# Nanobody mutations at the surface of an Mth938-like protein

The target was an Mth938-like domain-containing protein from Caldichromatium japonicum, and the binder was a 116-residue nanobody (VHH).

Target sequence: MKFAEIEQTEGHLVEAHGPGWVRISGQRYTQGLILTPAEIVSPWGPACASELDLEHLLDLTRFAPEVILIGTGQTTALLDPLLQAPFIQQRIGVEWMTTAAACRTYNILVAEGRRVVAALIID

Starting nanobody: QVQLQESGGGLVQPGGSLRLSCAASGDVRSIEDVGWYRQSPGKQRELVATIDNKGYANHVYSVKGRFTISRENAKNAWYLQMNSLKPEDTGVYYCHAGTFTGDDSWGQGTQVTVSS

Predicted complex (target, then binder):
């Protein structure tokens, strides 16, 4: 058995999404979550994007990302630009968009070999 | 079922400007968001900017203040206005459309070269 080959076949990718849900690796999620190729953390975060704060975002650095994608729900939420400031110093991109766009962007960037953490609010 | 065609790339001197266009045809009402990506020689493709169907835009830090993504609803077209161009902006720029049907589309790309 080749552990490295098995572990590197594919990580978690978003398979489908819709209002109030996302499907990842055969499972349907209806609560907010953190998504990386290696793991899914659910439940995570606030029920709505207006309650996101710096503590939520700093928790994501434990995954050593180069890009943090924030899916803010069915519509793009206006987030305080000051939330990006601590991540600029660490050269971590923080980008927010609808959860649908974040799912697409996550899959694209993971396929390009980027270290991505997606934090998805599901509403 | 959405087709995308980029245009507006070219050769420009540092400090110059270009405007990239992305024209959509086909099932254009299915588009939920549009993004610009770029790929520099020897590097992985990276996100540049996104805009959703309500007009909310996001730009990555390295281009913030220099590039602006925008949308022209009447023409089913999206633009990337690129000002104050630097040699590190050189690359192939791709337009990507995300759809609610799940059939995402890419353009073929347009070359941007910034050199003196």
């Amino acid at each position: 058995m080749k552990f490295a080959e098995i572990e590197q076949t594919e990580g978690h990718l978003v398979e489908a999404h819709g209002p109030g849900w996302v499907r990842i690796s055969g499972q349907r999620y209806t609560q907010g979550l953190i998504l990386t190729p290696a793991e899914i953390v659910s439940p995570w975060g606030p029920a709505c994007a207006s309650e996101l704060d710096l503590e939520h975002l700093l928790d994501l650095t434990r995954f050593a990302p180069e890009v943090i994608l924030i899916g803010t729900g069915q519509t793009t939420a206006l987030l305080d630009p000051l939330l990006q400031a601590p991540f600029i110093q660490q050269r971590i991109g923080v980008e927010w968009m609808t959860t649908a766009a974040a799912c697409r962007t996550y899959n694209i960037l993971v396929a390009e070999g980027r270290r991505v953490v997606a934090a998805l609010i599901i509403d | 079922q959405v087709q995308l065609q980029e245009s507006g790339g070219g050769l420009v001197q540092p400090g110059g400007s270009l405007r990239l266009s992305c024209a959509a045809s086909g099932d254009v009402r299915s588009i939920e968001d549009v993004g610009w990506y770029r790929q520099s020689p020897g590097k992985q493709r990276e996100l540049v900017a996104t805009i959703d169907n309500k007009g909310y835009a996001n730009h990555v830090y390295s281009v913030k203040g220099r590039f602006t993504i925008s949308r022209e609803n009447a023409k089913n077209a999206w633009y990337l206005q690129m000002n104050s161009l630097k040699p590190e902006d050189t690359g192939v720029y791709y337009c990507h459309a995300g759809t609610f049907t799940g059939d995402d589309s890419w353009g073929q790309g347009t070359q941007v070269t910034v050199s003196s």

The site took in a target helix bearing A101, R104, I108 and E112, a strand bearing E95 and W96, and nearby residues including T76 and I88. Numbering runs sequentially along each chain, with no antibody scheme applied.

All structures and binding outcomes here were computed, and none was measured. Each trial was built on, and compared with, the best design so far, called the working design.

## CDR3 beside the target helix

Trial 1 combined G98N and T99Y in the nanobody's CDR3. G98 had only grazed the target's R104, while T99 had hydrogen-bonded to it through its backbone. Given these mutations, weaker binding was predicted. The variant had no reliable pose from which to read contacts. The larger side chains may have crowded the loop, but their effects could not be separated.

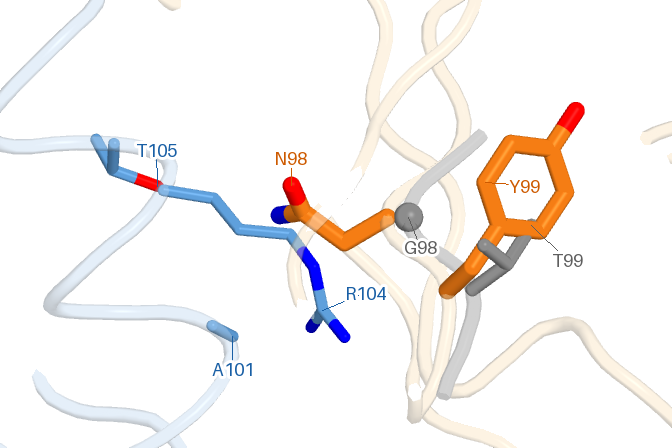
G98N and T99Y overlaid on the earlier pose, with old side chains in gray, new ones in orange, and the target's A101, R104 and T105 in blue. Only one of the repeated predictions is pictured each time, with dashes for its possible hydrogen bonds; some don't hold up in repeat predictions, and the text doesn't count them.

Trial 2 made G98A alone, adding a methyl group at the edge of the target's R104. Modelled with the target, the variant appeared to be a weaker binder, and its placement was uncertain. Glycine takes little room and allows backbone angles that other residues disfavor, and either property could have mattered here.

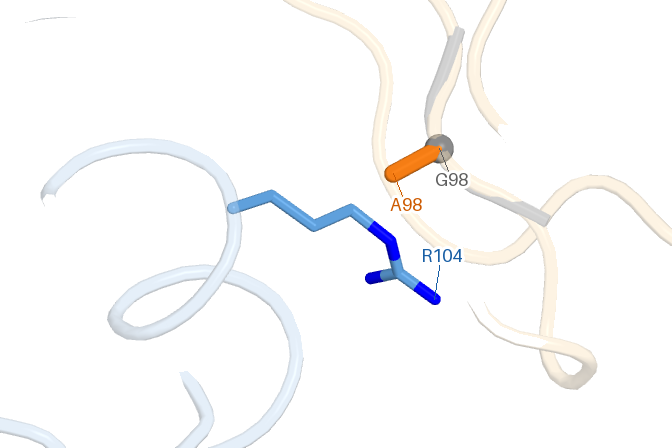
G98A overlaid on the earlier pose beside the target's R104.

## CDR2 at the strand and CDR1 at the helix

Trial 3 tested N58I in CDR2, where the asparagine had lain against the target's E95 and hydrogen-bonded to it. With isoleucine present, the nanobody's hold was expected to loosen. No dependable complex emerged. Isoleucine's side chain cannot donate a hydrogen bond, so it probably made a poor neighbor for the glutamate.

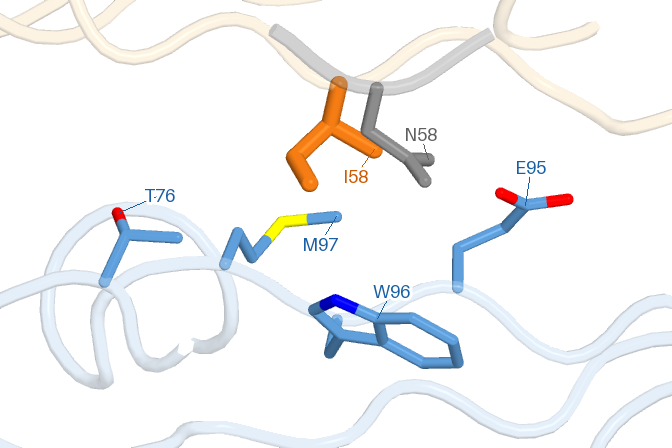
N58I near the target's T76, E95, W96 and M97.

Trial 4 paired E32D in CDR1 with N58H. The nanobody's E32 had formed a salt bridge with the target's R104, and N58 had been hydrogen-bonded to E95. Set against the working design, the variant was a stronger predicted binder, and both mutations were carried forward.

The shorter D32 kept the salt bridge and also packed against R104. H58 kept its hold on E95 while extending its packing to the target's W96, as suits a ring that is both polar and flat. Retaining polar bonds while adding packing plausibly explained the gain, though neither mutation could be credited alone.

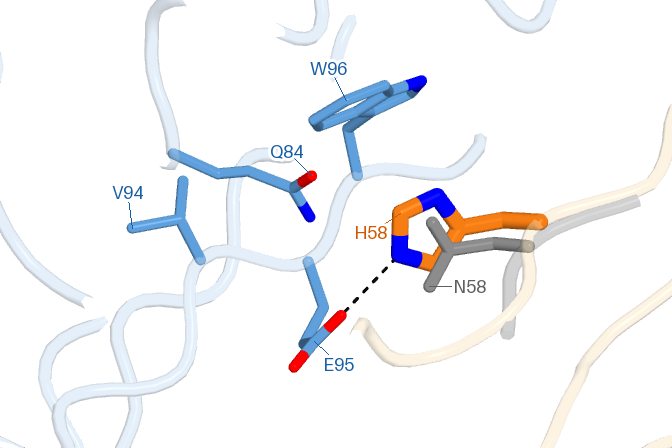
N58H near the target's Q84, V94, E95 and W96.

Trial 5 made D32N and D33S. These CDR1 aspartates had formed salt bridges with the target's R104, and D33 had also rested on A101. In the prediction, the pair left the nanobody far less sticky toward the target, with no settled pose. Asparagine and serine are polar but neutral, which suggested that hydrogen bonding could not stand in for negative charge opposite the arginine.

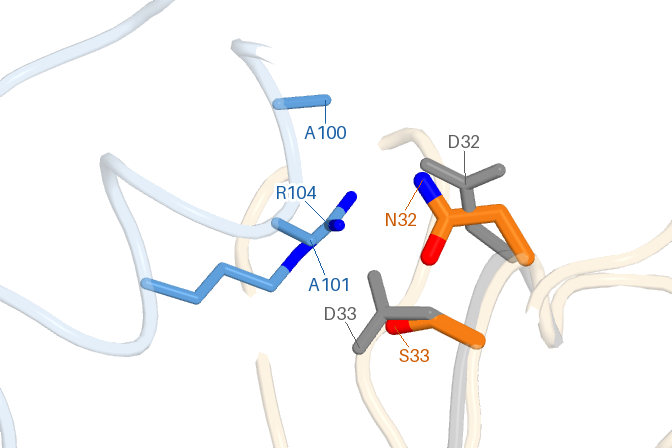
D32N and D33S overlaid on the earlier pose near the target's A100, A101 and R104.

Trial 6 combined H58N with G98L. The nanobody's H58 had contacted the target's E95 and W96, and G98 had brushed R104. Given this pair, much weaker binding was expected, and the complex could not be modelled with confidence. Asparagine had been compatible with the starting pose, so leucine was the likelier culprit, though losing the histidine ring may have contributed.

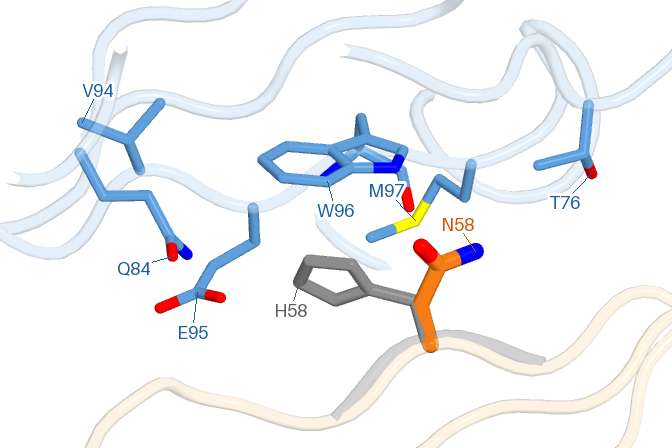
H58N overlaid on the earlier pose near the target's V94, E95 and W96.

Trial 7 tested D32L, replacing an aspartate that had both packed and paired with the target's R104. The modelled variant appeared to bind far more weakly and had no trustworthy pose. Leucine is branched much like aspartate but lacks its charge, so a similar shape was apparently not enough.

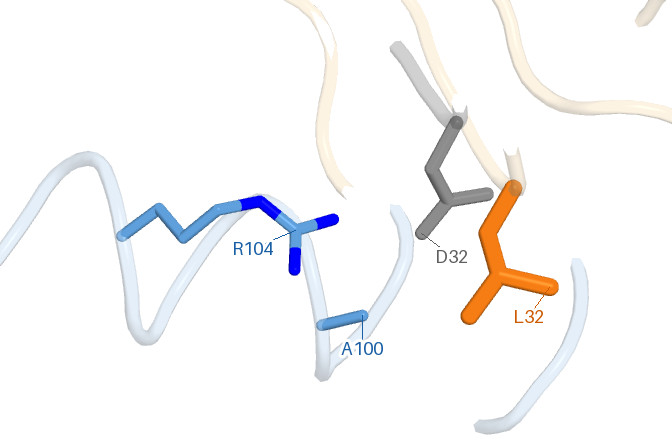
D32L beside the target's A100 and R104.

Trial 8 made D33F at the neighboring aspartate, which had touched the target's A101 and formed a salt bridge with R104. With phenylalanine there, the hold was predicted to loosen sharply. The nanobody's position became uncertain. An aromatic ring can stack on arginine, but here lost charge, added bulk or both seemed to outweigh that possibility.

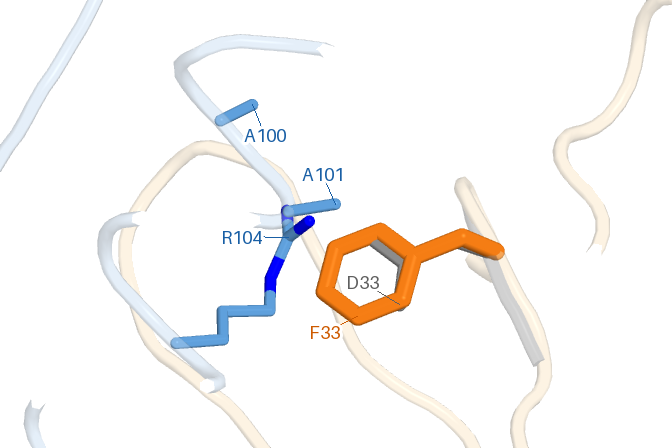
D33F overlaid on the earlier pose near the target's A100, A101 and R104.

## CDR2 at the T76 loop and the residues around R104

Trial 9 combined Y56H and G98M. The nanobody's Y56 had packed on the target's T76, and G98 had made only glancing contact with R104. Against the working design, the variant was a far weaker predicted binder and lacked a credible pose. This fitted an intolerance of side chains at nanobody position 98, leaving the effect of Y56H unknown.

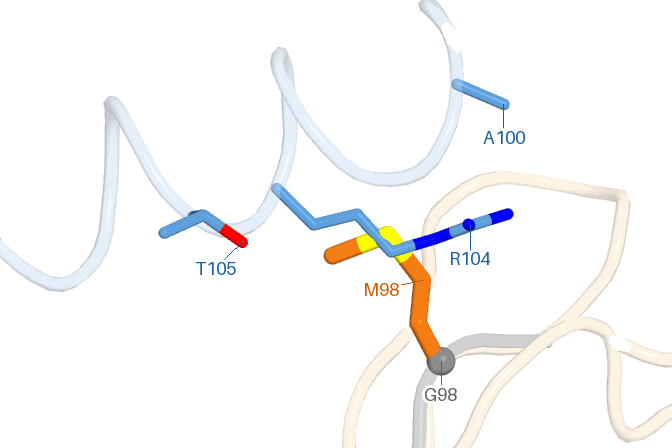
G98M overlaid on the earlier pose near the target's A100, R104 and T105.

Trial 10 tested D52H in CDR2. The aspartate had hydrogen-bonded to the target's T76 and packed on the target's T98. The mutation made the nanobody less sticky in the model.

H52 still packed on the target's T98, but the bond to T76 was gone. Elsewhere, the nanobody's Y56 gained packing on T75, and its R45 lost a backbone hydrogen bond to R114. The larger ring may have shifted the nanobody, trading hydrogen bonds for packing that did not compensate.

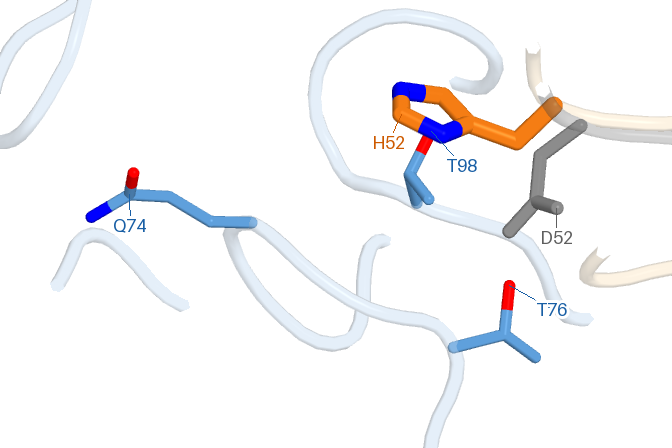
D52H near the target's Q74, T76 and T98.

Trial 11 paired H58K with F100Y. The nanobody's H58 had engaged the target's E95 and W96, while F100 in CDR3 had scarcely reached R104. Given these mutations, the model expected greatly diminished binding, and it offered no firm pose. Lysine might have seemed a natural partner for E95, but its flexible chain may have replaced the ring poorly. The hydroxyl added by F100Y could also have been responsible.

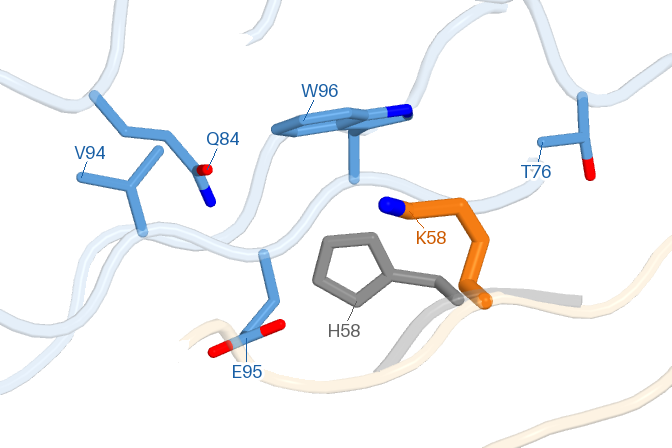
H58K near the target's Q84, E95 and W96.

Trial 12 combined D33F and T99I. The nanobody's D33 had contacted the target's A101 and R104, and T99 had bonded to R104 through its backbone. In the modelling, this variant seemed a much weaker binder, with its placement unresolved. D33F alone had done similar damage, so T99I offered no evident rescue and could not be judged separately.

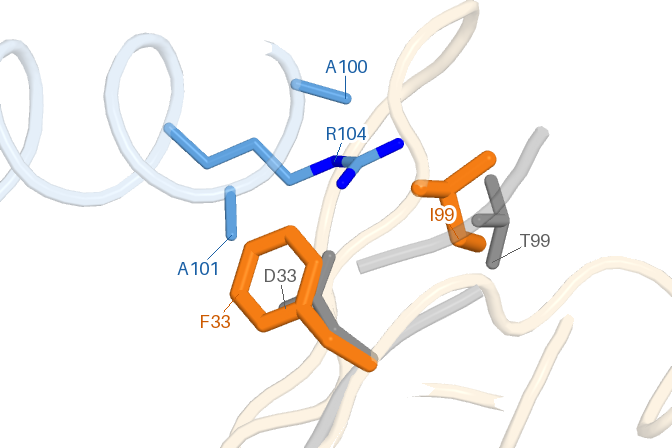
D33F and T99I overlaid on the earlier pose near the target's A100, A101 and R104.

Trial 13 made D33S alone, at the aspartate lying between the target's A101 and R104. With serine present, the hold was expected to be far looser, and no reliable pose was found. Since a small polar residue and a large aromatic one had both fared badly, the missing carboxylate was the simplest shared explanation.

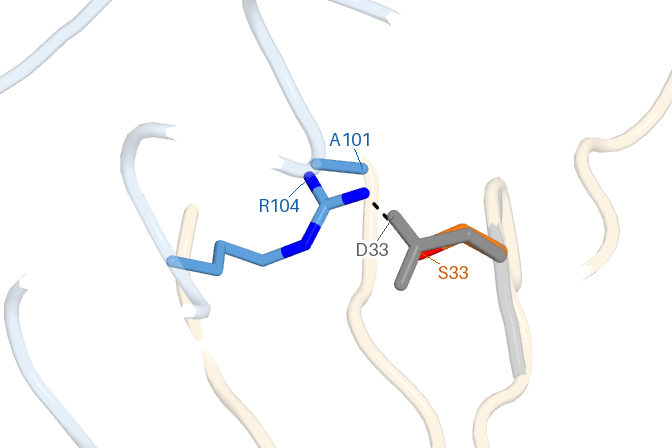
D33S beside the target's A101 and R104.

## CDR2 and CDR3 around the rim of the site

Trial 14 tested N53S at a CDR2 residue that had no consistent contact with the target. Compared with the working design, the variant was predicted to bind more strongly, and S53 was retained.

The serine made no lasting target contact either, but the nanobody's framework R45 gained a salt bridge with the target's E112. A subtle change in loop shape or seating was possible, though the contacts did not explain how the effect reached R45.

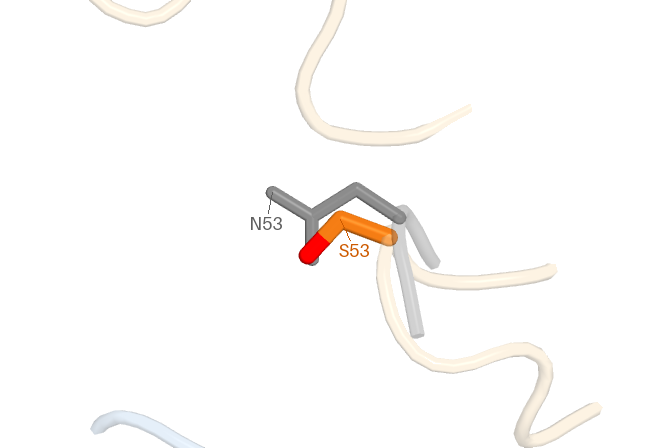
N53S, with no target residue close enough to be drawn.

Trial 15 combined D52Y and G98L. The nanobody's D52 had contacted the target's T76 and T98, and its G98 had skimmed R104. Together the mutations left it far less sticky in the prediction, without a convincing pose. Larger residues had already fared badly at each position, so either mutation could have been responsible.

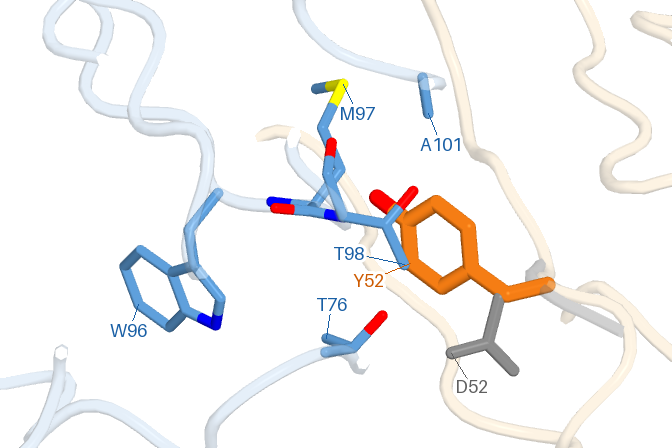
D52Y overlaid on the earlier pose near the target's T76, W96 and T98.

Trial 16 made G98T in the nanobody, again at the glycine bordering the target's R104. Given threonine, much weaker binding was predicted, and the pose was uncertain. Together with G98A, this suggested that the glycine mattered for the space or backbone freedom it provided, despite its minimal contact.

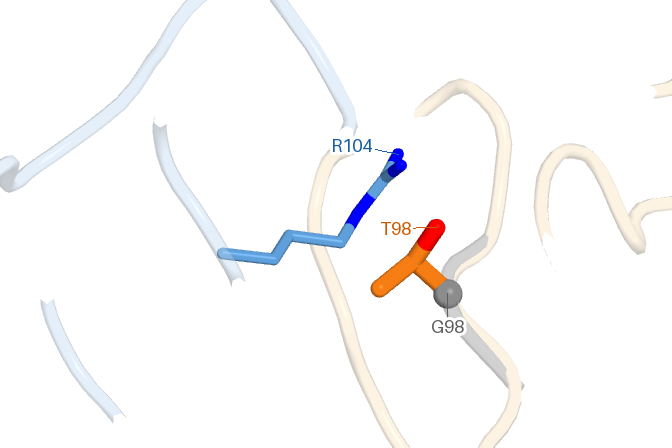
The nanobody's G98T overlaid on the earlier pose beside the target's R104.

Trial 17 tested Y56T in CDR2, where the tyrosine had rested against the target's T76. The modelled variant appeared to be a stronger binder and became the working design. T56 still packed on T76, so the aromatic ring was evidently unnecessary for that contact. A compact side chain may have sat more comfortably against the loop, but no new contact accounted for the gain.

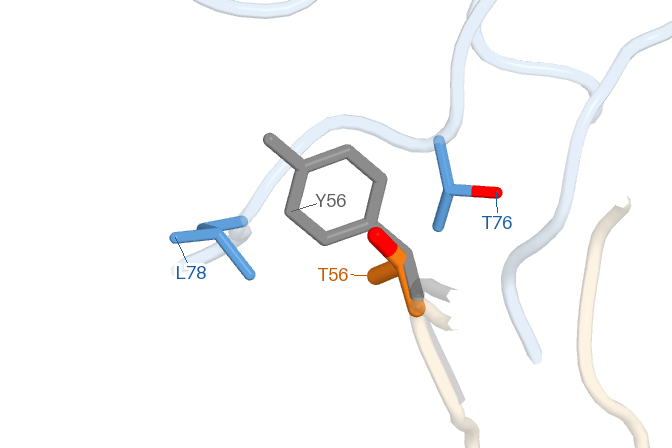
Y56T beside the target's T76 and L78.

Trial 18 made D104Y in the nanobody's CDR3. This aspartate had formed a salt bridge with the target's R104 in the starting design, but by now only grazed R104 and I108. With tyrosine in its place, the hold was predicted to loosen greatly, and no dependable pose remained. Such light contacts explained little, though lost negative charge near the arginine or crowding by the ring was plausible.

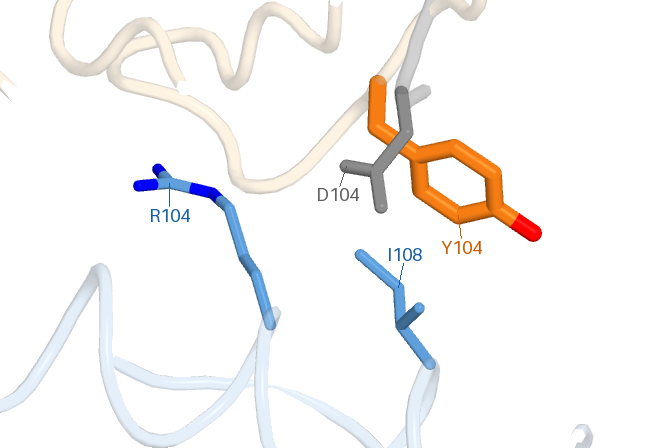
The nanobody's D104Y overlaid on the earlier pose near the target's R104 and I108.

## The interface as a whole

The best design overall carried E32D, N53S, Y56T and N58H. It was predicted to bind far better than the starting nanobody, and its interface was modelled with confidence.

Final nanobody: QVQLQESGGGLVQPGGSLRLSCAASGDVRSIDDVGWYRQSPGKQRELVATIDSKGTAHHVYSVKGRFTISRENAKNAWYLQMNSLKPEDTGVYYCHAGTFTGDDSWGQGTQVTVSS

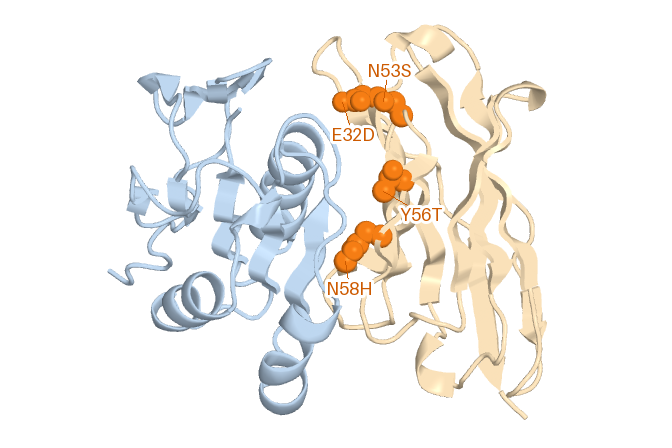
The whole final complex, with the target in pale blue, the nanobody in pale orange, and side chains that differ from the start as orange spheres.

The predictions favored negative charge opposite the target's R104, supplied by aspartates at nanobody positions 32 and 33. In CDR3, they favored keeping G98 and D104, alongside the backbone hydrogen bond from T99 to that arginine.

At the target's E95 and W96, the favored designs had histidine at nanobody position 58, combining a hydrogen bond with ring packing, although it was only introduced together with E32D. Around the target's T76, the predictions favored a small hydrogen-bond acceptor at nanobody position 52 and a compact threonine at 56, with serine at 53 apparently helping indirectly.

Positions that were never mutated completed the modelled interface. The nanobody's Y37, H96 and W106 placed rings against the target's I108, its Q44 and R45 made polar contacts from E112 to R114, its L47 and V60 packed on E95, and its Y61 covered I88.

The predictions argued against neutralizing the acids facing R104, replacing the nanobody's G98, putting a ring at its position 52 or 104, or placing a purely hydrophobic side chain at its position 58.